Designing an antibody Fv against a RelE/StbE family toxin

The starting design is an antibody Fv modelled against a helical face and neighbouring strand of its target, an addiction module toxin of the RelE/StbE family.

Starting design: VH: QVQLVESGGGVVQPGRSLRLSCAASGFTSRYLNTHWVRQAPGKGLEWVAVINIIIDEWYSVDSVKGRFTISRDNSKNTLFLQMNSLRAEDTAVYYCAKSRYVYLFPGNMGVWGQGTTVTVSS VL: QSVLTQPPSVSAAPGQKVTISCSGSSSNIGRFPVSWYQQLPGTAPKLLIYDNNKRPSGIPDRFSGSKSGTSTTLGITGLQTGDEADYYCGTPESGSYIVVFGGGTKLTVL

Target: MKYEIKFTNQFKKDIKLAKKQNKNLDKLLKVIDLLSNGEKLEAKYRDHDLSGNYKGTRECHIEPDWLLVYEIRNDVLVLMLYRLGSHSELFKK

Predicted structure:
Amino acid sequence: MKYEIKFTNQFKKDIKLAKKQNKNLDKLLKVIDLLSNGEKLEAKYRDHDLSGNYKGTRECHIEPDWLLVYEIRNDVLVLMLYRLGSHSELFKK
Amino acid sequence: QVQLVESGGGVVQPGRSLRLSCAASGFTSRYLNTHWVRQAPGKGLEWVAVINIIIDEWYSVDSVKGRFTISRDNSKNTLFLQMNSLRAEDTAVYYCAKSRYVYLFPGNMGVWGQGTTVTVSS
Amino acid sequence: QSVLTQPPSVSAAPGQKVTISCSGSSSNIGRFPVSWYQQLPGTAPKLLIYDNNKRPSGIPDRFSGSKSGTSTTLGITGLQTGDEADYYCGTPESGSYIVVFGGGTKLTVL
Repeated sequence: MKYEIKFTNQFKKDIKLAKKQNKNLDKLLKVIDLLSNGEKLEAKYRDHDLSGNYKGTRECHIEPDWLLVYEIRNDVLVLMLYRLGSHSELFKK
Repeated sequence: QVQLVESGGGVVQPGRSLRLSCAASGFTSRYLNTHWVRQAPGKGLEWVAVINIIIDEWYSVDSVKGRFTISRDNSKNTLFLQMNSLRAEDTAVYYCAKSRYVYLFPGNMGVWGQGTTVTVSS
Repeated sequence: QSVLTQPPSVSAAPGQKVTISCSGSSSNIGRFPVSWYQQLPGTAPKLLIYDNNKRPSGIPDRFSGSKSGTSTTLGITGLQTGDEADYYCGTPESGSYIVVFGGGTKLTVL
């Protein structure tokens, strides 16, 4: 594991919501495992940089409308997990 | 580098409770899953439970569901196994173990404690 | 009893080779990576092999692992008296977050 994993209090709340929605948390853990090892995500995850209020973070699609917002801090070797949810839940669109 | 120390074992009568502790020291941030594994006298290893700290979910074998629960004290880097309604078949050495994988599978339990003994007898 | 089947015991002379088999199903060994554990008498288990065939730091290369279909094998060459131990295979079970172990194999070095 290349990166130490940290997460926000809001990410903890997002996890609780995902459980109530019966989301497959195994898919989330697989993506986090890949990221924590410094592996490049496959094209299906549509991993990309975010802008605006989320500038400096990245987003990937665990499912088409189930997103993980994260940041790799290479200077301190940290994977930071910020948010988890649908487009509307994260971006109010 | 990472060390695990179990405590809280003892001799108790059936139907009573015990709380086991798993104290971790060293660089634990890469060990996201903590397991409880038990071993009855003269028997093999039996996996009991796991907790993943990212999703804050724990899981156990059916034989202990409703009787055993897991909790954490993150300020002390300690995991607890609360064992209620103890039975003679729960008699075992209880080990805690840590795996480095974020994904619960595979069970790559690379760090083990020395174990704590639980004896349930009347 | 055990989901994974191991022989109860194996034996060989010092310097020889031994293999320990572990049989499971498509829902466990056939789907997930396997780990092997060594338990010396009176001690806690120690990880010996992970991800089917990888050794942690400090495990000599005379220990090897392999997997084919729903079966896995631990190989030990150049047997030493200090290799007398119980050996367990372990792997996750599909459809749950549980881990299953084999019943264990006692290795005797004669």

HC and LC mark the binder's heavy and light chains, each numbered sequentially. HC I54, I55 and V102 cover a hydrophobic patch around target L29, while HC E57 pairs with target K19 and LC Y97 hydrogen-bonds to target D26. All structures and binding effects here are computed, not measured. Each variant is made from the parent, the best design so far.

1. HC I53L, I55V, Y103R and F105G replace residues that, respectively, graze target F7, contact target K19, L25 and L29, rest on target K30, and make no steady contact. How would you describe their impact on binding? Strongly negative, the prediction says. No reliable pose emerges, so the cause cannot be traced to one substitution.

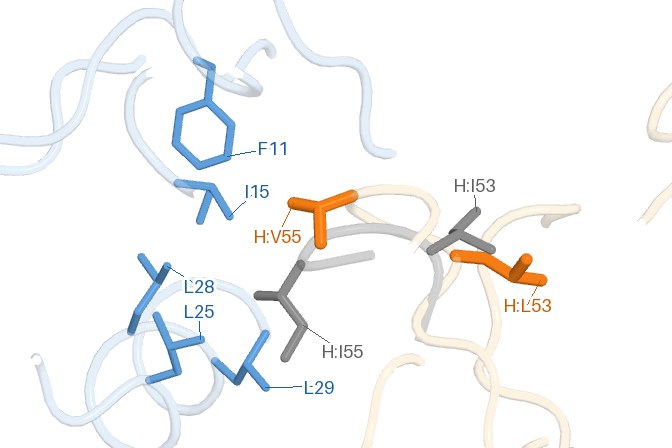
HC I55V and I53L near target F11, I15, L25 and L29, with old side chains gray, new ones orange and target residues blue. The close-ups each come from a single predicted structure, whose polar contacts are dashed; the discussion ignores those that don't recur across predictions.

2. HC S29K, L32W, E57F and Y103H change residues touching target E4, I5, K19 and K30, respectively. True or false: this variant no longer binds as well as the parent. True, it is predicted to bind less well. HC W32 reaches target L29 and I32 while HC I54 loses both, suggesting that the bulky ring displaces it. Losing the hydrogen bond to target E4 and the salt bridge to target K19 may also matter.

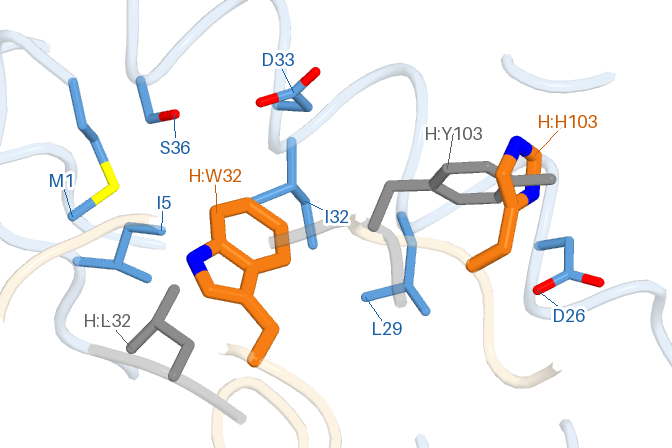
HC L32W and Y103H with target I5, D26, L29, I32 and D33.

3. HC I55T and Y103F alter the side chains lying against target L25 and L29 and against target K30. What do they do to binding? They greatly impair predicted binding, leaving no dependable pose. Threonine's hydroxyl may suit the leucines poorly, though its effect is not isolated.

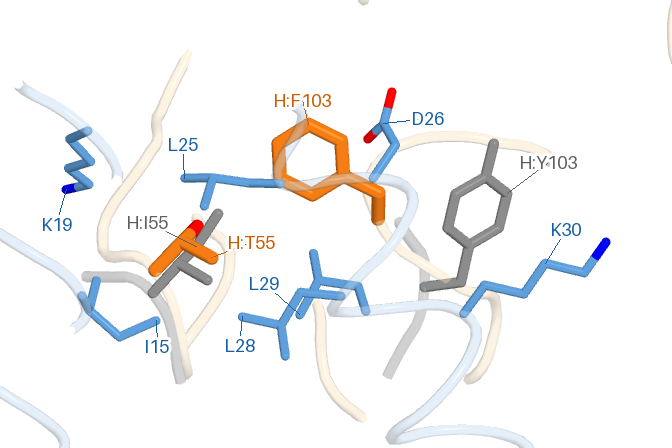
HC I55T and Y103F with target L25, L29 and K30.

4. HC N52F, R100S, V102L and F105K come together. In the parent, HC N52 and R100 brush target L29 and M1, HC V102 sits against target L29, I32 and D33, and HC F105 has no steady partner. How well does this variant bind? Far less well, by prediction. Larger side chains at HC 52 and 102 might crowd the patch, but there is no trustworthy pose to check.

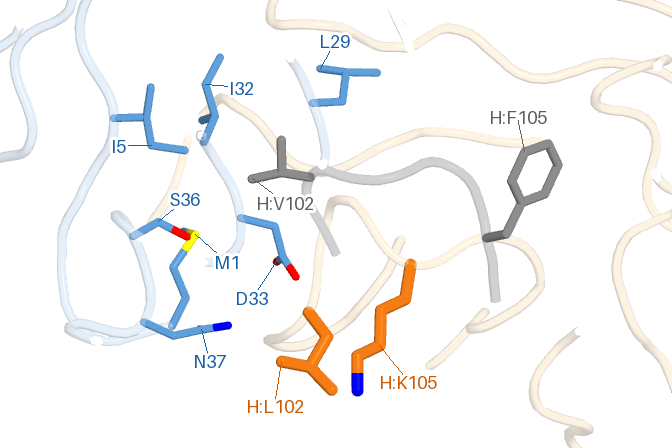
HC V102L and F105K laid onto the parent's pose, near target L29, I32 and D33.

5. HC I55E replaces the isoleucine that lies on target L25 and L29 and bonds through its backbone to target K19. True or false: binding changes very little. False; computed binding deteriorates sharply, and the Fv finds no convincing placement. Burying a charge among leucines is the likely cost.

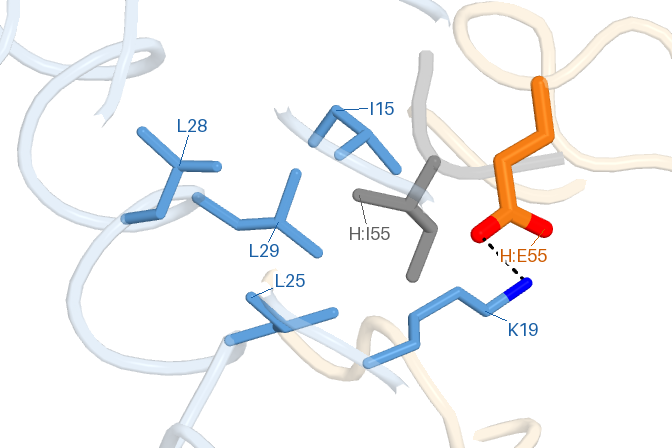
HC I55E with target I15, K19, L25 and L29.

6. HC I55F and D56L change residues whose backbones bond to target K19, the first also touching target L25 and L29. How does binding change? It erodes severely in the model. No clear pose remains; the ring may be too large, or the loop may need its aspartate.

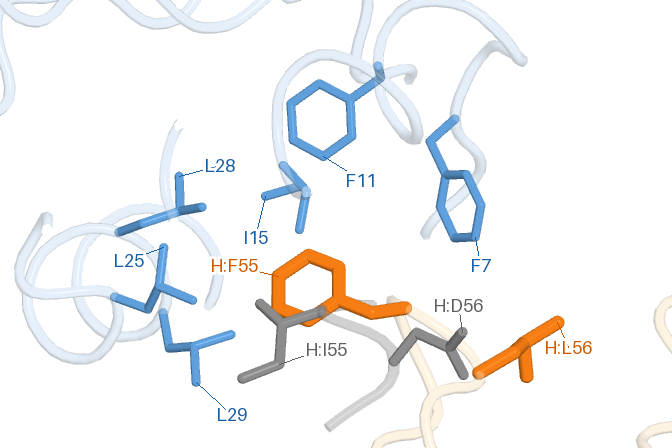
HC I55F and D56L with target F7, F11, I15, L25 and L29.

7. HC Y101G, F105S and P106D, with LC P92A, replace residues that have no lasting target contact. How would you describe their impact on binding? Positive, as modelled, and this variant becomes the parent. HC D106 lies near target D33, a normally unfavourable pairing of like charges, and the others still lack steady contacts. These contacts do not explain the gain; a change in loop shape might.

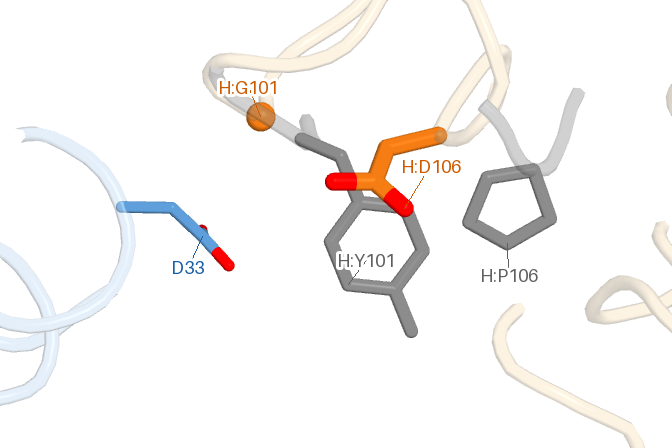
HC Y101G and P106D with target D33.

8. HC R30N, I54N, E57R and D106G are combined. In the parent, HC R30 and E57 form salt bridges with target E4 and K19, HC I54 covers target I5, L29 and I32, and HC D106 is near target D33. True or false: binding falls below the parent's. True, it is predicted to fall steeply, with no settled pose. A polar group on the hydrophobic patch and a positive charge facing target K19 are both plausible causes.

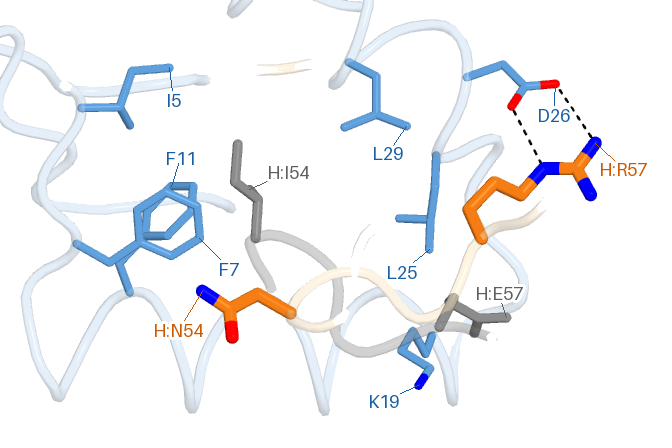
HC I54N and E57R with target I5, F7, K19 and L29.

9. HC R30G, S99G and Y103S accompany LC V99I. HC R30 pairs with target E4, and HC Y103 lies across target L29, K30 and D33, bonding to the backbone of K30; the other two lack steady contacts. What does this do to binding? It leaves predicted binding about unchanged, and the parent stays. Those contacts vanish, as does the bond from HC S29 to target E4, while LC Y97 gains packing against target D26. The lost contacts seem dispensable, unless other changes compensate.

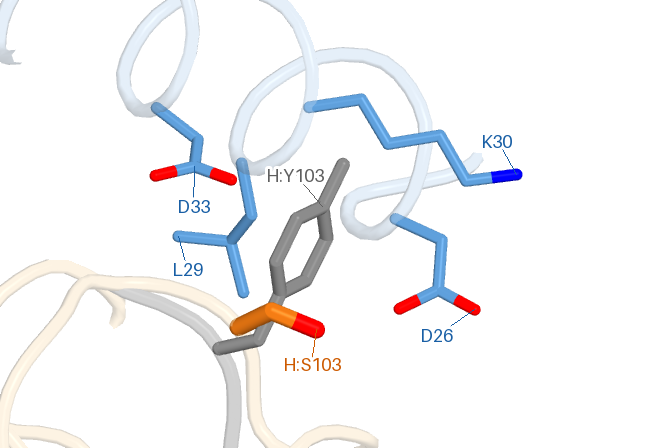
HC Y103S with target D26, L29, K30 and D33.

10. HC I54G, I55L, E57R and Y103F alter both isoleucines over target L29, the partner of target K19 and the ring on target K30. How well does the Fv bind afterwards? It is expected to bind far less well, and cannot be placed reliably. Lost hydrophobic bulk and a reversed charge may both contribute.

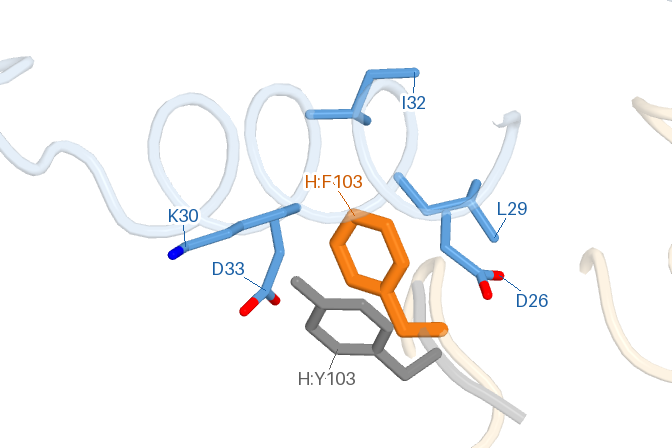
HC Y103F laid onto the parent's pose, near target L29, K30 and D33.

11. HC I55V shortens the side chain against target L25 and L29. True or false: this changes binding very little. False; modelled binding deteriorates. Valine keeps those partners and the backbone bond to target K19, so it may simply fill the space less snugly in this parent.

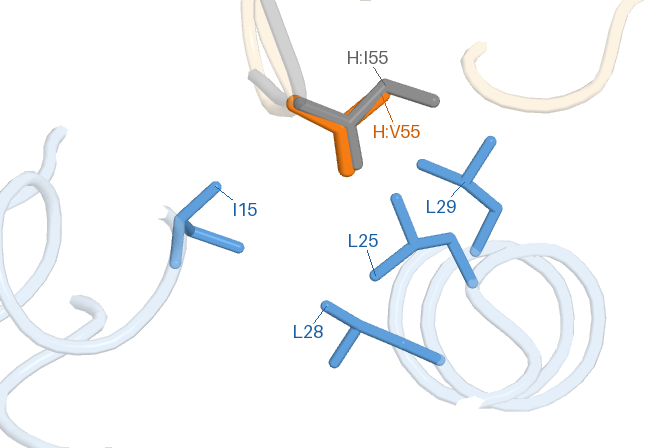
HC I55V with target I15, L25, L28 and L29.

12. HC I53L, I55V, Y103N and G107P change residues that, in order, skim target F7, meet target K19, L25 and L29, cover target L29, K30 and D33, and have no steady partner. Briefly, how does binding change? Predicted binding erodes badly, and no credible pose is found. Proline may distort the third HC loop, but the substitutions are not tested separately here.

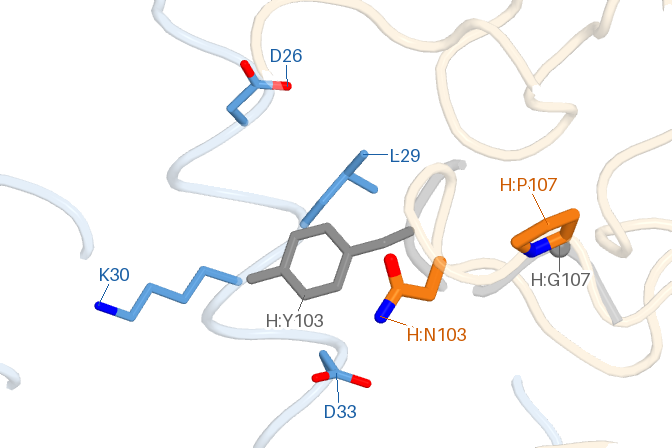
HC Y103N and G107P laid onto the parent's pose, near target D26, L29, K30 and D33.

13. HC I53W enlarges a residue that only grazes target F7. How would you describe its impact on binding? Strongly positive in the prediction, making this the new parent. The tryptophan itself has no steady target contact, but HC Y31 now rests on target I5 and F7, and HC L32 on target M1. It probably acts by repositioning nearby loops, at the price of some contacts, including the backbone bond from HC D56 to target K19.

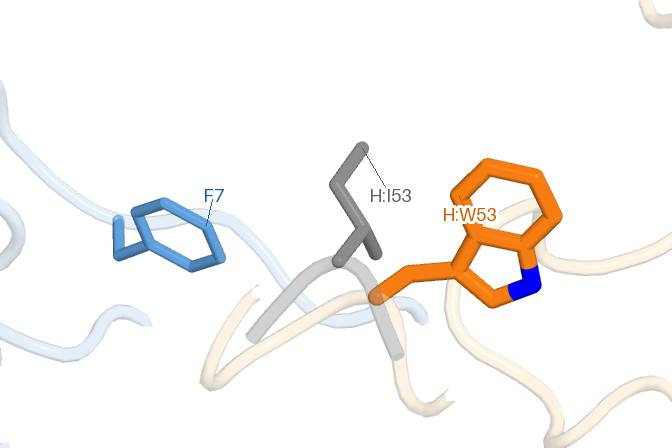
HC I53W with target F7.

14. HC S29N and I55V change residues lying against target M1 and against target I15, L25 and L29. True or false: the variant no longer binds as well as the parent. True, computed binding is far weaker. HC N29 meets target E4 and bonds to the backbone of target I5, HC V55 keeps isoleucine's partners, and HC L32 leaves target M1. The new hydrogen bond may not repay looser packing.

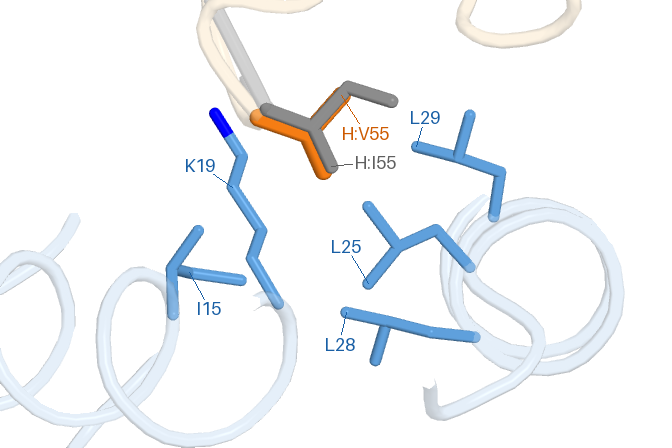
HC I55V with target I15, K19, L25 and L29.

15. HC W53L and I55V shrink a residue without steady target contact and one touching target I15, K19, L25 and L29. How well does this variant bind? Better than before, by prediction, so it becomes the parent. HC L53 brushes target F7, HC V55 keeps the same partners, HC D56 regains its bond to target K19, and the backbones of HC L104 and S105 bond to target D26. Only leucine at HC 53 separates this design from variant 11, suggesting that it seats the loops better than isoleucine does.

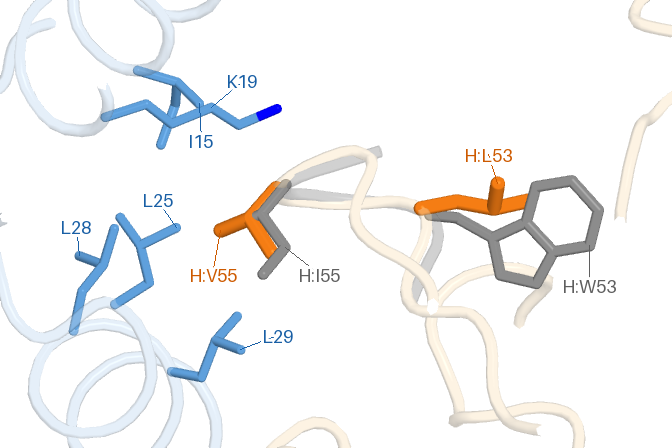
HC I55V and W53L with target I15, K19, L25 and L29.

16. HC L32I, G101T and S105D join LC Y97H. The first two old residues lightly touch target M1 and D33, while HC S105 hydrogen-bonds to target D26 and LC Y97 leans on it. True or false: binding changes very little. False; it is predicted to deteriorate. HC I32 and T101 pack more closely and LC H97 bonds to target D26, but HC 104 and 105 lose their bonds to it. Repulsion between HC D105 and target D26 is a likely cause.

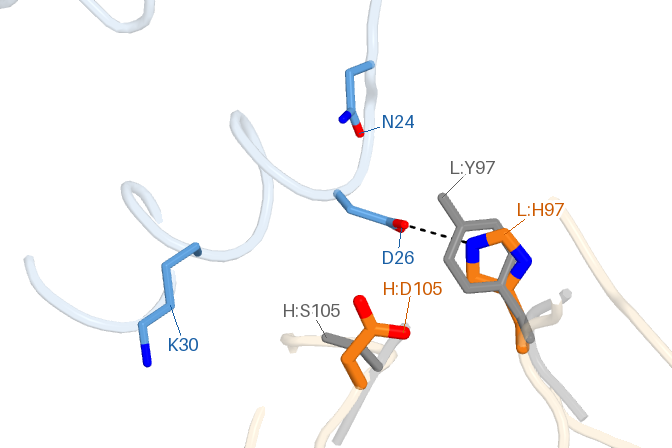
HC S105D and LC Y97H with target N24, D26 and K30.

The best design is variant 15, which carries HC I53L, I55V, Y101G, F105S and P106D with LC P92A. Its interface is modelled with confidence, and it is predicted to bind far better than the start.

Final design: VH: QVQLVESGGGVVQPGRSLRLSCAASGFTSRYLNTHWVRQAPGKGLEWVAVINLIVDEWYSVDSVKGRFTISRDNSKNTLFLQMNSLRAEDTAVYYCAKSRGVYLSDGNMGVWGQGTTVTVSS VL: QSVLTQPPSVSAAPGQKVTISCSGSSSNIGRFPVSWYQQLPGTAPKLLIYDNNKRPSGIPDRFSGSKSGTSTTLGITGLQTGDEADYYCGTAESGSYIVVFGGGTKLTVL

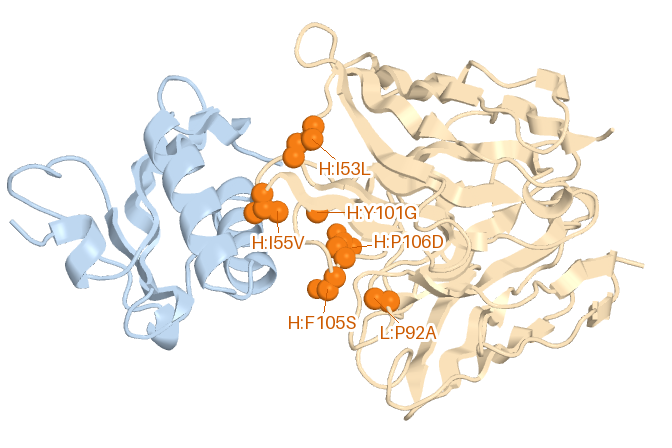
The final complex, with the target pale blue, the binder pale orange and side chains that differ from the start as orange spheres.

The predictions favour aliphatic side chains at HC 54, 55 and 102 over target I15, L25, L29 and I32, with the ring of HC Y31 on target I5 and F7. At HC 55, isoleucine beats valine in the one direct comparison, yet valine serves well beside HC L53. HC 53 seems to act indirectly, with leucine or tryptophan outdoing isoleucine where directly compared.

Around this core, the favoured design offers target K19 an acidic HC E57 and backbone bonds from HC 55 and 56. It meets target D26 with the backbone of HC L104, a small neutral donor at HC S105 and the ring of LC Y97. The predictions discourage a negative charge at HC 55 and, less certainly because substitutions came together, polar or tiny residues at HC 54, a bulky ring at HC 32 or 55, arginine at HC 57 and aspartate at HC 105. They also disfavour HC Y103N with G107P, the only differences between variant 12 and the best design.